User: A helical aspartate just past a glycine-rich loop marks this site on the probable transcription termination protein NusA from Halobacterium salinarum.

The target sequence is: MTIRLSDEARQLIAVFETETDATAVDCLPDDDRVVYVVTAGEMGAAIGDGGSRVDALEATLGRSVVLVEDAPTAEGFVANALSPAAVYNVTVSENDTTVAYAEVAHEDKGVAIGADGTNIETAKELAARHFDIDDIQLT

The starting nanobody is: EVQLVESGGGLVQPGRSLTLSCAASGSTIKNRYVGWYRQAPGKQRELVAAIFEPYTRYADSVKGRFTISRDNAKNSIYLQMNSLRPEDTALYYCARYYGASPDLGYWGQGTQVTVSS

The predicted pose of the binder on its target:
Amino acid sequence: MTIRLSDEARQLIAVFETETDATAVDCLPDDDRVVYVVTAGEMGAAIGDGGSRVDALEATLGRSVVLVEDAPTAEGFVANALSPAAVYNVTVSENDTTVAYAEVAHEDKGVAIGADGTNIETAKELAARHFDIDDIQLT
Amino acid sequence: EVQLVESGGGLVQPGRSLTLSCAASGSTIKNRYVGWYRQAPGKQRELVAAIFEPYTRYADSVKGRFTISRDNAKNSIYLQMNSLRPEDTALYYCARYYGASPDLGYWGQGTQVTVSS
């Protein structure tokens, strides 16, 4: 499935790839933050030693940056999208709707949800875009 | 460049308390995971407490005894350690990192805590 990128998303990916040694496969821009889906295996290059590349990118953009590592499976992708929460397991149920059930450490459920639900809503949007998942539920 | 400097360690008797401090410079700790890790001789470094405000987590062995906090205005992180036990003896490191991967973060030099009679 081909991800369609807005003009703004394409420009932000170009900035990301200029400022880091990594590539991005998707970008969700927002007024106060930018979410990148980073090519699998390239998170270290995107973050840099001590977070130096992310720090520099945030300074360039004037917005906070969220990185989600791409994955070849829906289960892996959902786990990555709920980072930094500790996810023990993801099960995908495909009945009338496709729902990912993510088993998250009890103490990390708040991190998985994020302030005002922003982390889990971002994860749901990405999971829908990349794997046609209709919902994510924390267990 | 980011630097983390720990302080507050020392030799204390079991049951006593210590407060560890970590001063960060060169970058903000806001919107990052910050935490305390410890390493006892011959053991791997382990998480003690982490905060991604407003959310905190603690190792099971320290729950109810240790409290992590941060002061964003002072760019500082604290660990209040109460009811100290000999098994808390370790070198305590402050870390600031992106996401859940401390391997890619900034680390201090550590401050030694020794709990002994």
């Amino acid at each position: 499935m081909t991800i369609r990128l807005s003009d703004e998303a394409r420009q932000l990916i170009a900035v990301f790839e200029t400022e880091t040694d990594a590539t991005a496969v998707d970008c969700l821009p927002d007024d106060d933050r930018v979410v990148y889906v980073v090519t699998a295996g390239e998170m270290g290059a995107a973050i840099g030693d001590g977070g130096s590349r992310v720090d520099a990118l945030e300074a360039t953009l004037g917005r906070s940056v969220v990185l989600v590592e791409d994955a070849p499976t829906a289960e892996g992708f959902v786990a990555n999208a709920l980072s930094p929460a500790a996810v023990y397991n993801v099960t995908v149920s495909e009945n009338d709707t496709t729902v990912a059930y993510a088993e998250v450490a009890h103490e990390d459920k708040g991190v998985a949800i994020g302030a005002d639900g922003t982390n889990i809503e971002t994860a749901k949007e990405l999971a829908a875009r990349h794997f046609d998942i209709d919902d994510i539920q924390l267990t | 460049e980011v630097q983390l400097v720990e302080s507050g360690g020392g030799l204390v008797q079991p049951g006593r308390s210590l407060t560890l401090s970590c001063a960060a410079s060169g970058s903000t700790i806001k919107n990052r995971y910050v935490g305390w890790y410890r390493q006892a001789p011959g053991k791997q470094r382990e998480l003690v407490a982490a905060i991604f405000e407003p959310y905190t987590r603690y190792a099971d062995s320290v729950k109810g005894r240790f409290t992590i906090s941060r002061d964003n205005a002072k760019n500082s992180i604290y660990l209040q350690m109460n009811s100290l036990r000999p098994e808390d003896t370790a070198l305590y490191y402050c870390a600031r990192y992106y996401g859940a991967s401390p391997d890619l973060g900034y680390w201090g030099q550590g401050t030694q805590v020794t709990v002994s009679s």

How do they meet?

Expert: All structures and binding outcomes here are computational estimates, with no measurement behind them. Numbering runs sequentially along each chain rather than following an antibody scheme.

That aspartate, target Asp55, forms salt bridges with binder Arg32 and Arg96. The binder's CDR3 loop lies along target Gly50 and Gly51 and covers a hydrophobic patch of Ile47, Val54 and Leu67. CDR2 meets the target around Asp108 and Val111.

User: What does Y98V in CDR3 do?

Expert: It is expected to reduce affinity. Binder Tyr98 covers the hydrophobic patch and hydrogen-bonds to the backbone of target Val65 and Leu67. Valine lacks that reach and the hydroxyl, though this variant cannot be placed reliably enough to read its contacts.

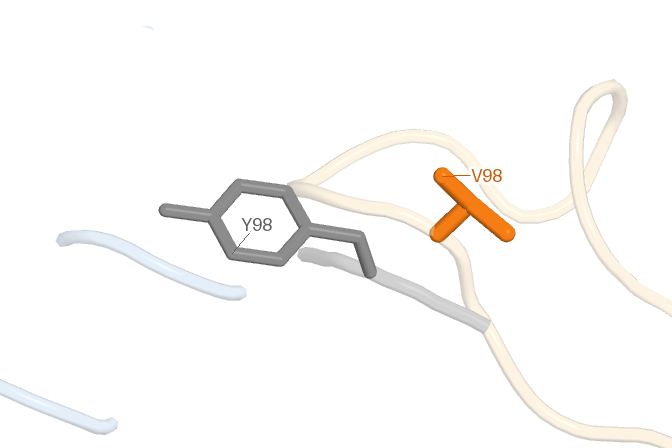
Y98V is shown with the old binder laid onto the new pose, old side chain gray and new orange; target residues, blue in close-ups, are too distant to appear. The close-ups each come from a single predicted structure, whose polar contacts are dashed; the text counts only contacts that most of the models share.

User: And R32M in CDR1?

Expert: The calculation disfavors it. Binder Arg32 pairs with target Asp55 and Glu58, which neutral methionine cannot do. The variant's pose is uncertain, so lost charge pairing is only an inferred cause.

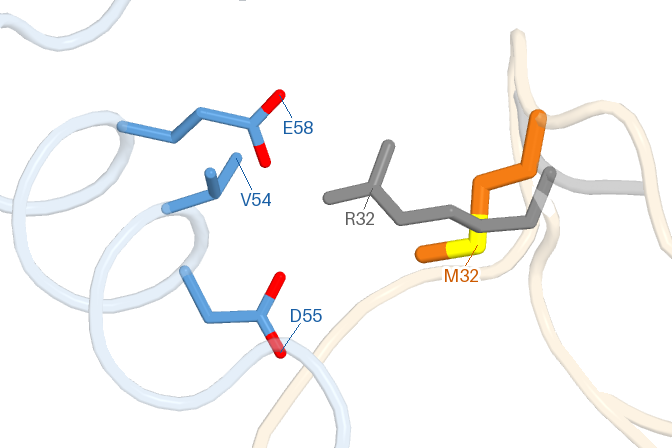
R32M is shown with target Val54, Asp55 and Glu58.

User: How about R96S in CDR3?

Expert: This is a predicted loss. Binder Arg96 bridges to target Asp55 and hydrogen-bonds to the Gly50 backbone. Short, uncharged serine probably replaces neither, but the model gives no dependable arrangement.

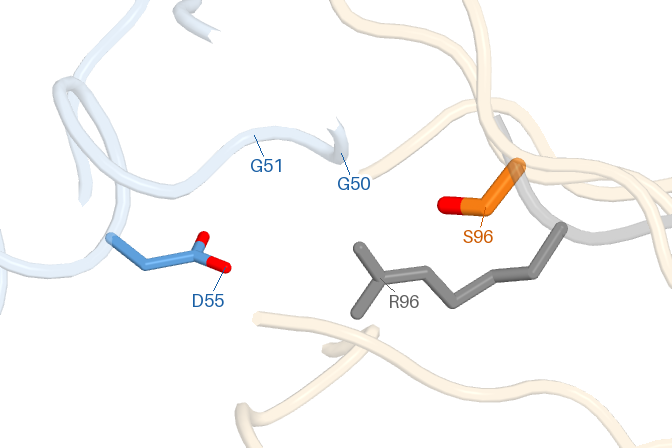
R96S appears beside target Gly50, Gly51 and Asp55.

User: What happens with Y33V in CDR1?

Expert: It brings a large predicted gain and becomes the best design so far. Binder Tyr33 rests on target Pro84, whereas valine has no lasting target contact. Meanwhile, binder Leu104 gains packing against target Gly44. Removing the bulky ring may let CDR3 settle more closely.

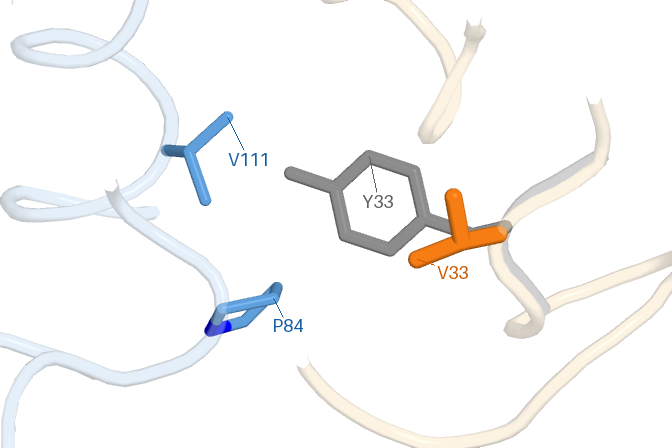
Y33V is shown with target Pro84 and Val111.

User: With Val33 in place, what about L104K in CDR3?

Expert: That variant is a poorer predicted binder. Lysine keeps the backbone hydrogen bonds to target Gly50 and Gly51 and adds a salt bridge to Asp49, but gives up leucine's packing on Gly44 and Ile47. Binder Tyr98 also trades some contacts, losing its bond to target Val65. The new charge pair apparently cannot compensate.

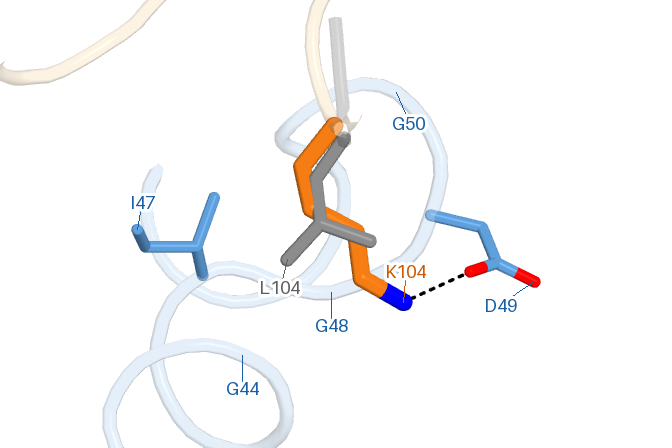
L104K appears with target Gly44, Ile47, Asp49 and Gly50.

User: And Y106L, at the end of CDR3?

Expert: It is expected to enhance affinity and is carried forward with Val33. Tyrosine lies against target Gly50, while leucine only grazes it. Binder Arg57 gains a salt bridge to target Glu107, which may contribute, but the local contacts do not explain the result.

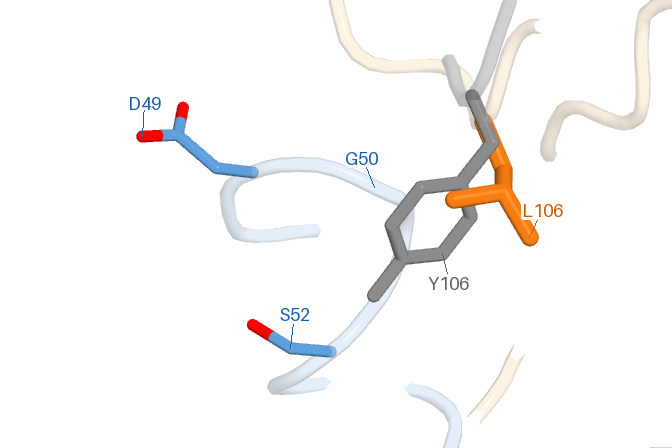
Y106L is shown near target Asp49, Gly50 and Ser52.

User: How does Y98F fare?

Expert: By the model, it is less likely to bind. Phenylalanine still covers the hydrophobic patch but cannot hydrogen-bond to the backbone of target Val65 and Leu67. Since only the hydroxyl is removed, those bonds appear to matter. Binder Phe52 also loses target Val111, and binder Arg57 its bridge to target Glu107.

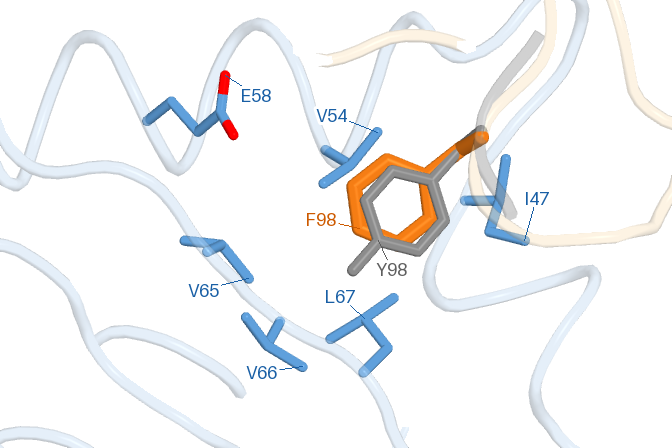
Y98F appears among target Ile47, Val54, Val65, Val66 and Leu67.

User: And Y98W?

Expert: The predicted loss is large. Tryptophan touches the same residues as phenylalanine and forfeits the same backbone bonds and distant contacts. Its larger ring may also fit less comfortably against the target strand.

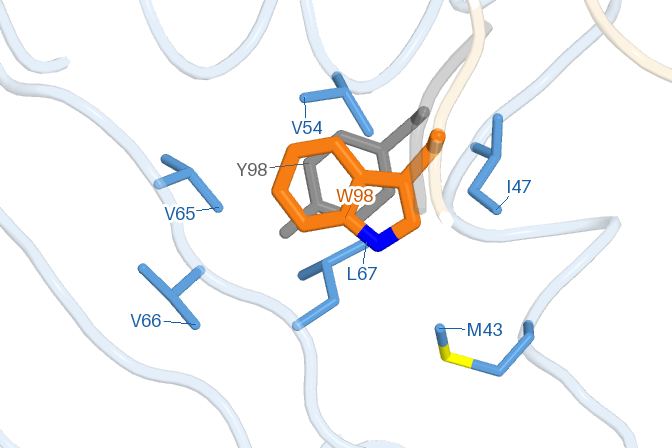
Y98W is shown with target Met43, Ile47, Val54 and Val65 through Leu67.

User: What does S101R in CDR3 do?

Expert: The calculation favors it, so it joins Val33 and Leu106 in the best design so far. Serine hardly reaches target Ile47, while arginine packs against it. No salt bridge appears, suggesting that the benefit comes from the long side chain covering hydrophobic surface.

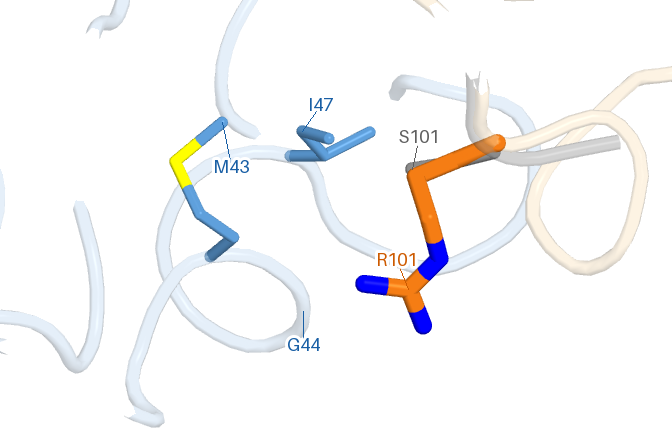
S101R appears beside target Met43, Gly44 and Ile47.

User: What about Y55N in CDR2?

Expert: Predicted affinity is about the same, and Tyr55 stays. Asparagine retains the contact with target Val111 and adds hydrogen bonds to Asp108 and the Glu107 backbone. These may merely repay the cost of taking polar groups out of water.

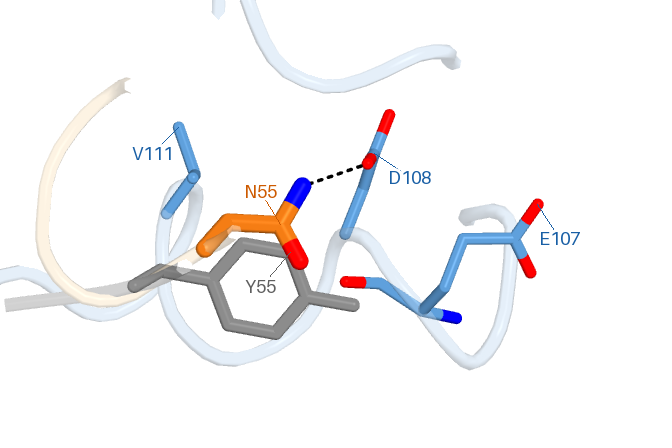
Y55N is shown with target Glu107, Asp108 and Val111.

User: And P54S, next door?

Expert: The calculation shows no real preference, so proline remains. Neither residue contacts the target consistently. Binder Glu53 and Tyr55 gain bonds to the target backbone at Ala115 and Gly114, while binder Phe52 leaves target Pro84 and Val111, possibly an even trade.

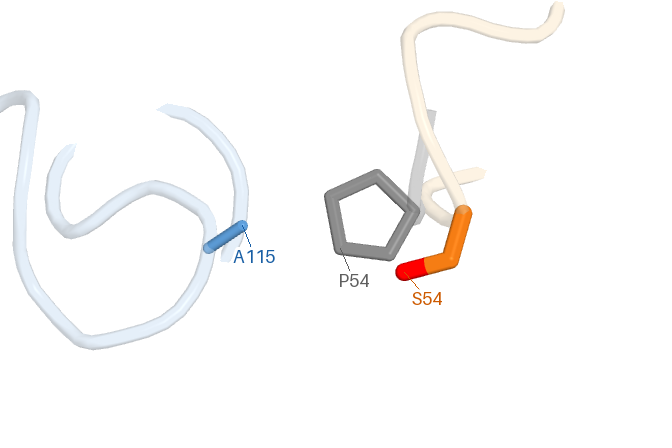
P54S appears with target Ala115.

User: How does P102I in CDR3 compare?

Expert: It leaves expected affinity essentially unchanged and is not kept. Neither proline nor isoleucine engages the target steadily, so the added hydrophobic side chain seems to have nothing to cover.

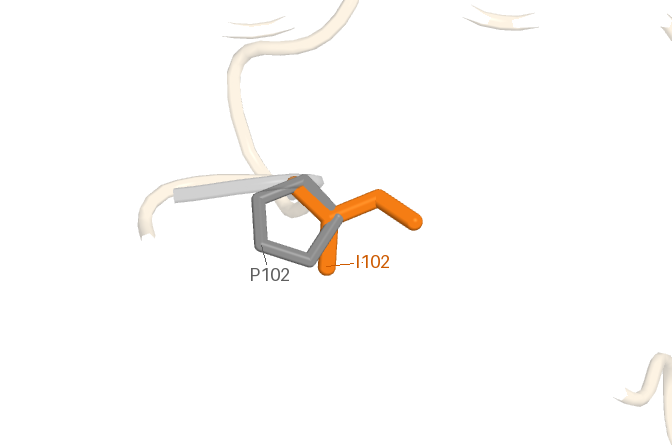
P102I is shown with no target residue close enough to draw.

User: What if L106Y restores the original tyrosine?

Expert: A slight predicted loss follows, so Leu106 stays. Here both residues lie against target Gly50, but with tyrosine, binder Arg96 loses its hydrogen bond to that glycine and binder Phe52 loses target Val111. As in the earlier comparison, leucine may better accommodate contacts elsewhere.

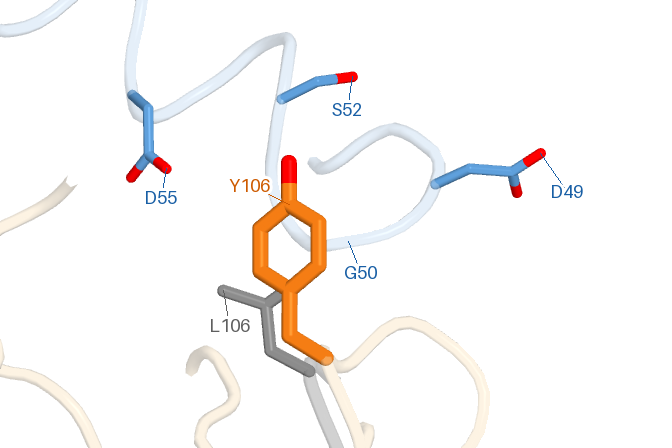
L106Y appears near target Asp49, Gly50, Ser52 and Asp55.

User: And F52M in CDR2?

Expert: This is a comparable predicted binder, and Phe52 is retained. Both side chains sit against target Pro84 and Val111, suggesting that this nonpolar contact does not require an aromatic ring.

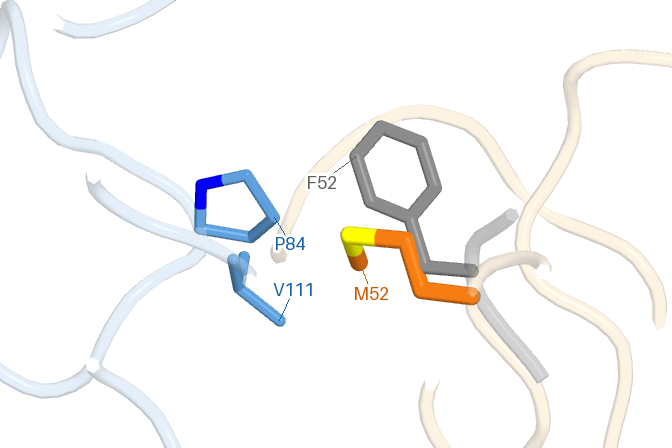
F52M is shown with target Pro84 and Val111.

User: What does L104N do?

Expert: It is expected to reduce affinity. The backbone bonds to target Gly50 and Gly51 survive, but packing on Gly44 and Ile47 disappears. Binder Arg101 picks up target Met43 and a salt bridge to Glu69, apparently without making up the difference. Together with lysine, this points to a need for nonpolar packing here.

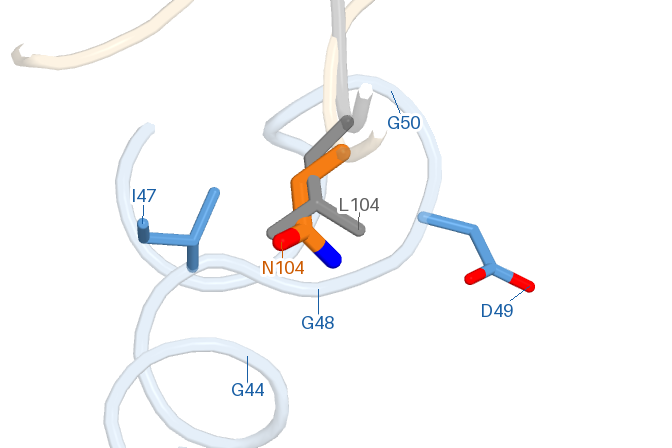
L104N appears with target Gly44 and Ile47 through Gly50.

User: How about A100G in CDR3?

Expert: The substitution is neutral in the calculation, so alanine stays. Either residue only brushes target Ser83 and Pro84, so the methyl group probably contributes little. Binder Val33 gains contact with target Pro84 without evident benefit.

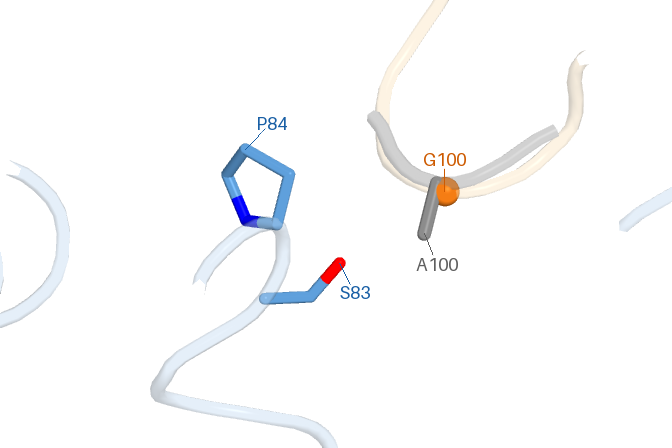
A100G is shown beside target Ser83 and Pro84.

User: And Y98I?

Expert: It is disfavored by the calculation. Isoleucine keeps contact with target Ile47 and Val54 but loses Leu67 and the backbone hydrogen bonds, while other contacts shift. Hydrophobicity alone again seems unable to replace tyrosine.

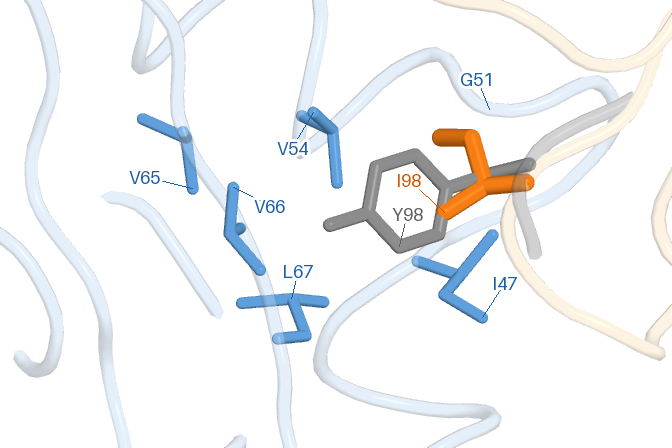
Y98I appears among target Ile47, Gly51, Val54 and Val65 through Leu67.

User: Which design is best overall?

Expert: The one combining Y33V, Y106L and S101R. It is a far better predicted binder than the starting nanobody, with a confidently modelled interface.

Its sequence is: EVQLVESGGGLVQPGRSLTLSCAASGSTIKNRVVGWYRQAPGKQRELVAAIFEPYTRYADSVKGRFTISRDNAKNSIYLQMNSLRPEDTALYYCARYYGARPDLGLWGQGTQVTVSS

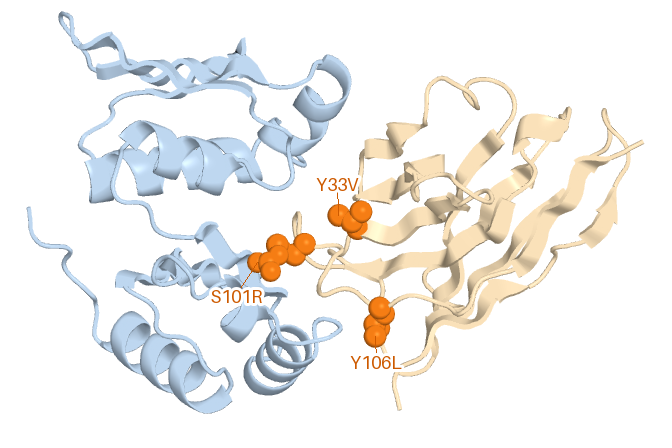
The whole final complex shows the target in pale blue and the binder in pale orange, with side chains that differ from the start as orange spheres.

User: What does this target want from a binder?

Expert: The predictions favor tyrosine at binder position 98, where its ring covers target Ile47, Val54 and Leu67 and its hydroxyl bonds to the strand backbone. They favor arginines at 32 and 96 facing target Asp55, and leucine at 104, which packs on target Gly44 and Ile47 while its backbone pairs with the glycine-rich loop.

Around that core, they prefer a long side chain such as arginine at 101, and the smaller valine at 33 and leucine at 106. Binder positions 52, 54, 55, 100 and 102 each tolerate the one substitution tried.

The calculations argue against replacing Tyr98 with a purely hydrophobic or larger residue, removing the charges that face the acidic helix, or making position 104 polar, even to gain a salt bridge. They also disfavor tyrosine at 33 and 106, where touching the target appears to matter less than letting the rest of the interface fit.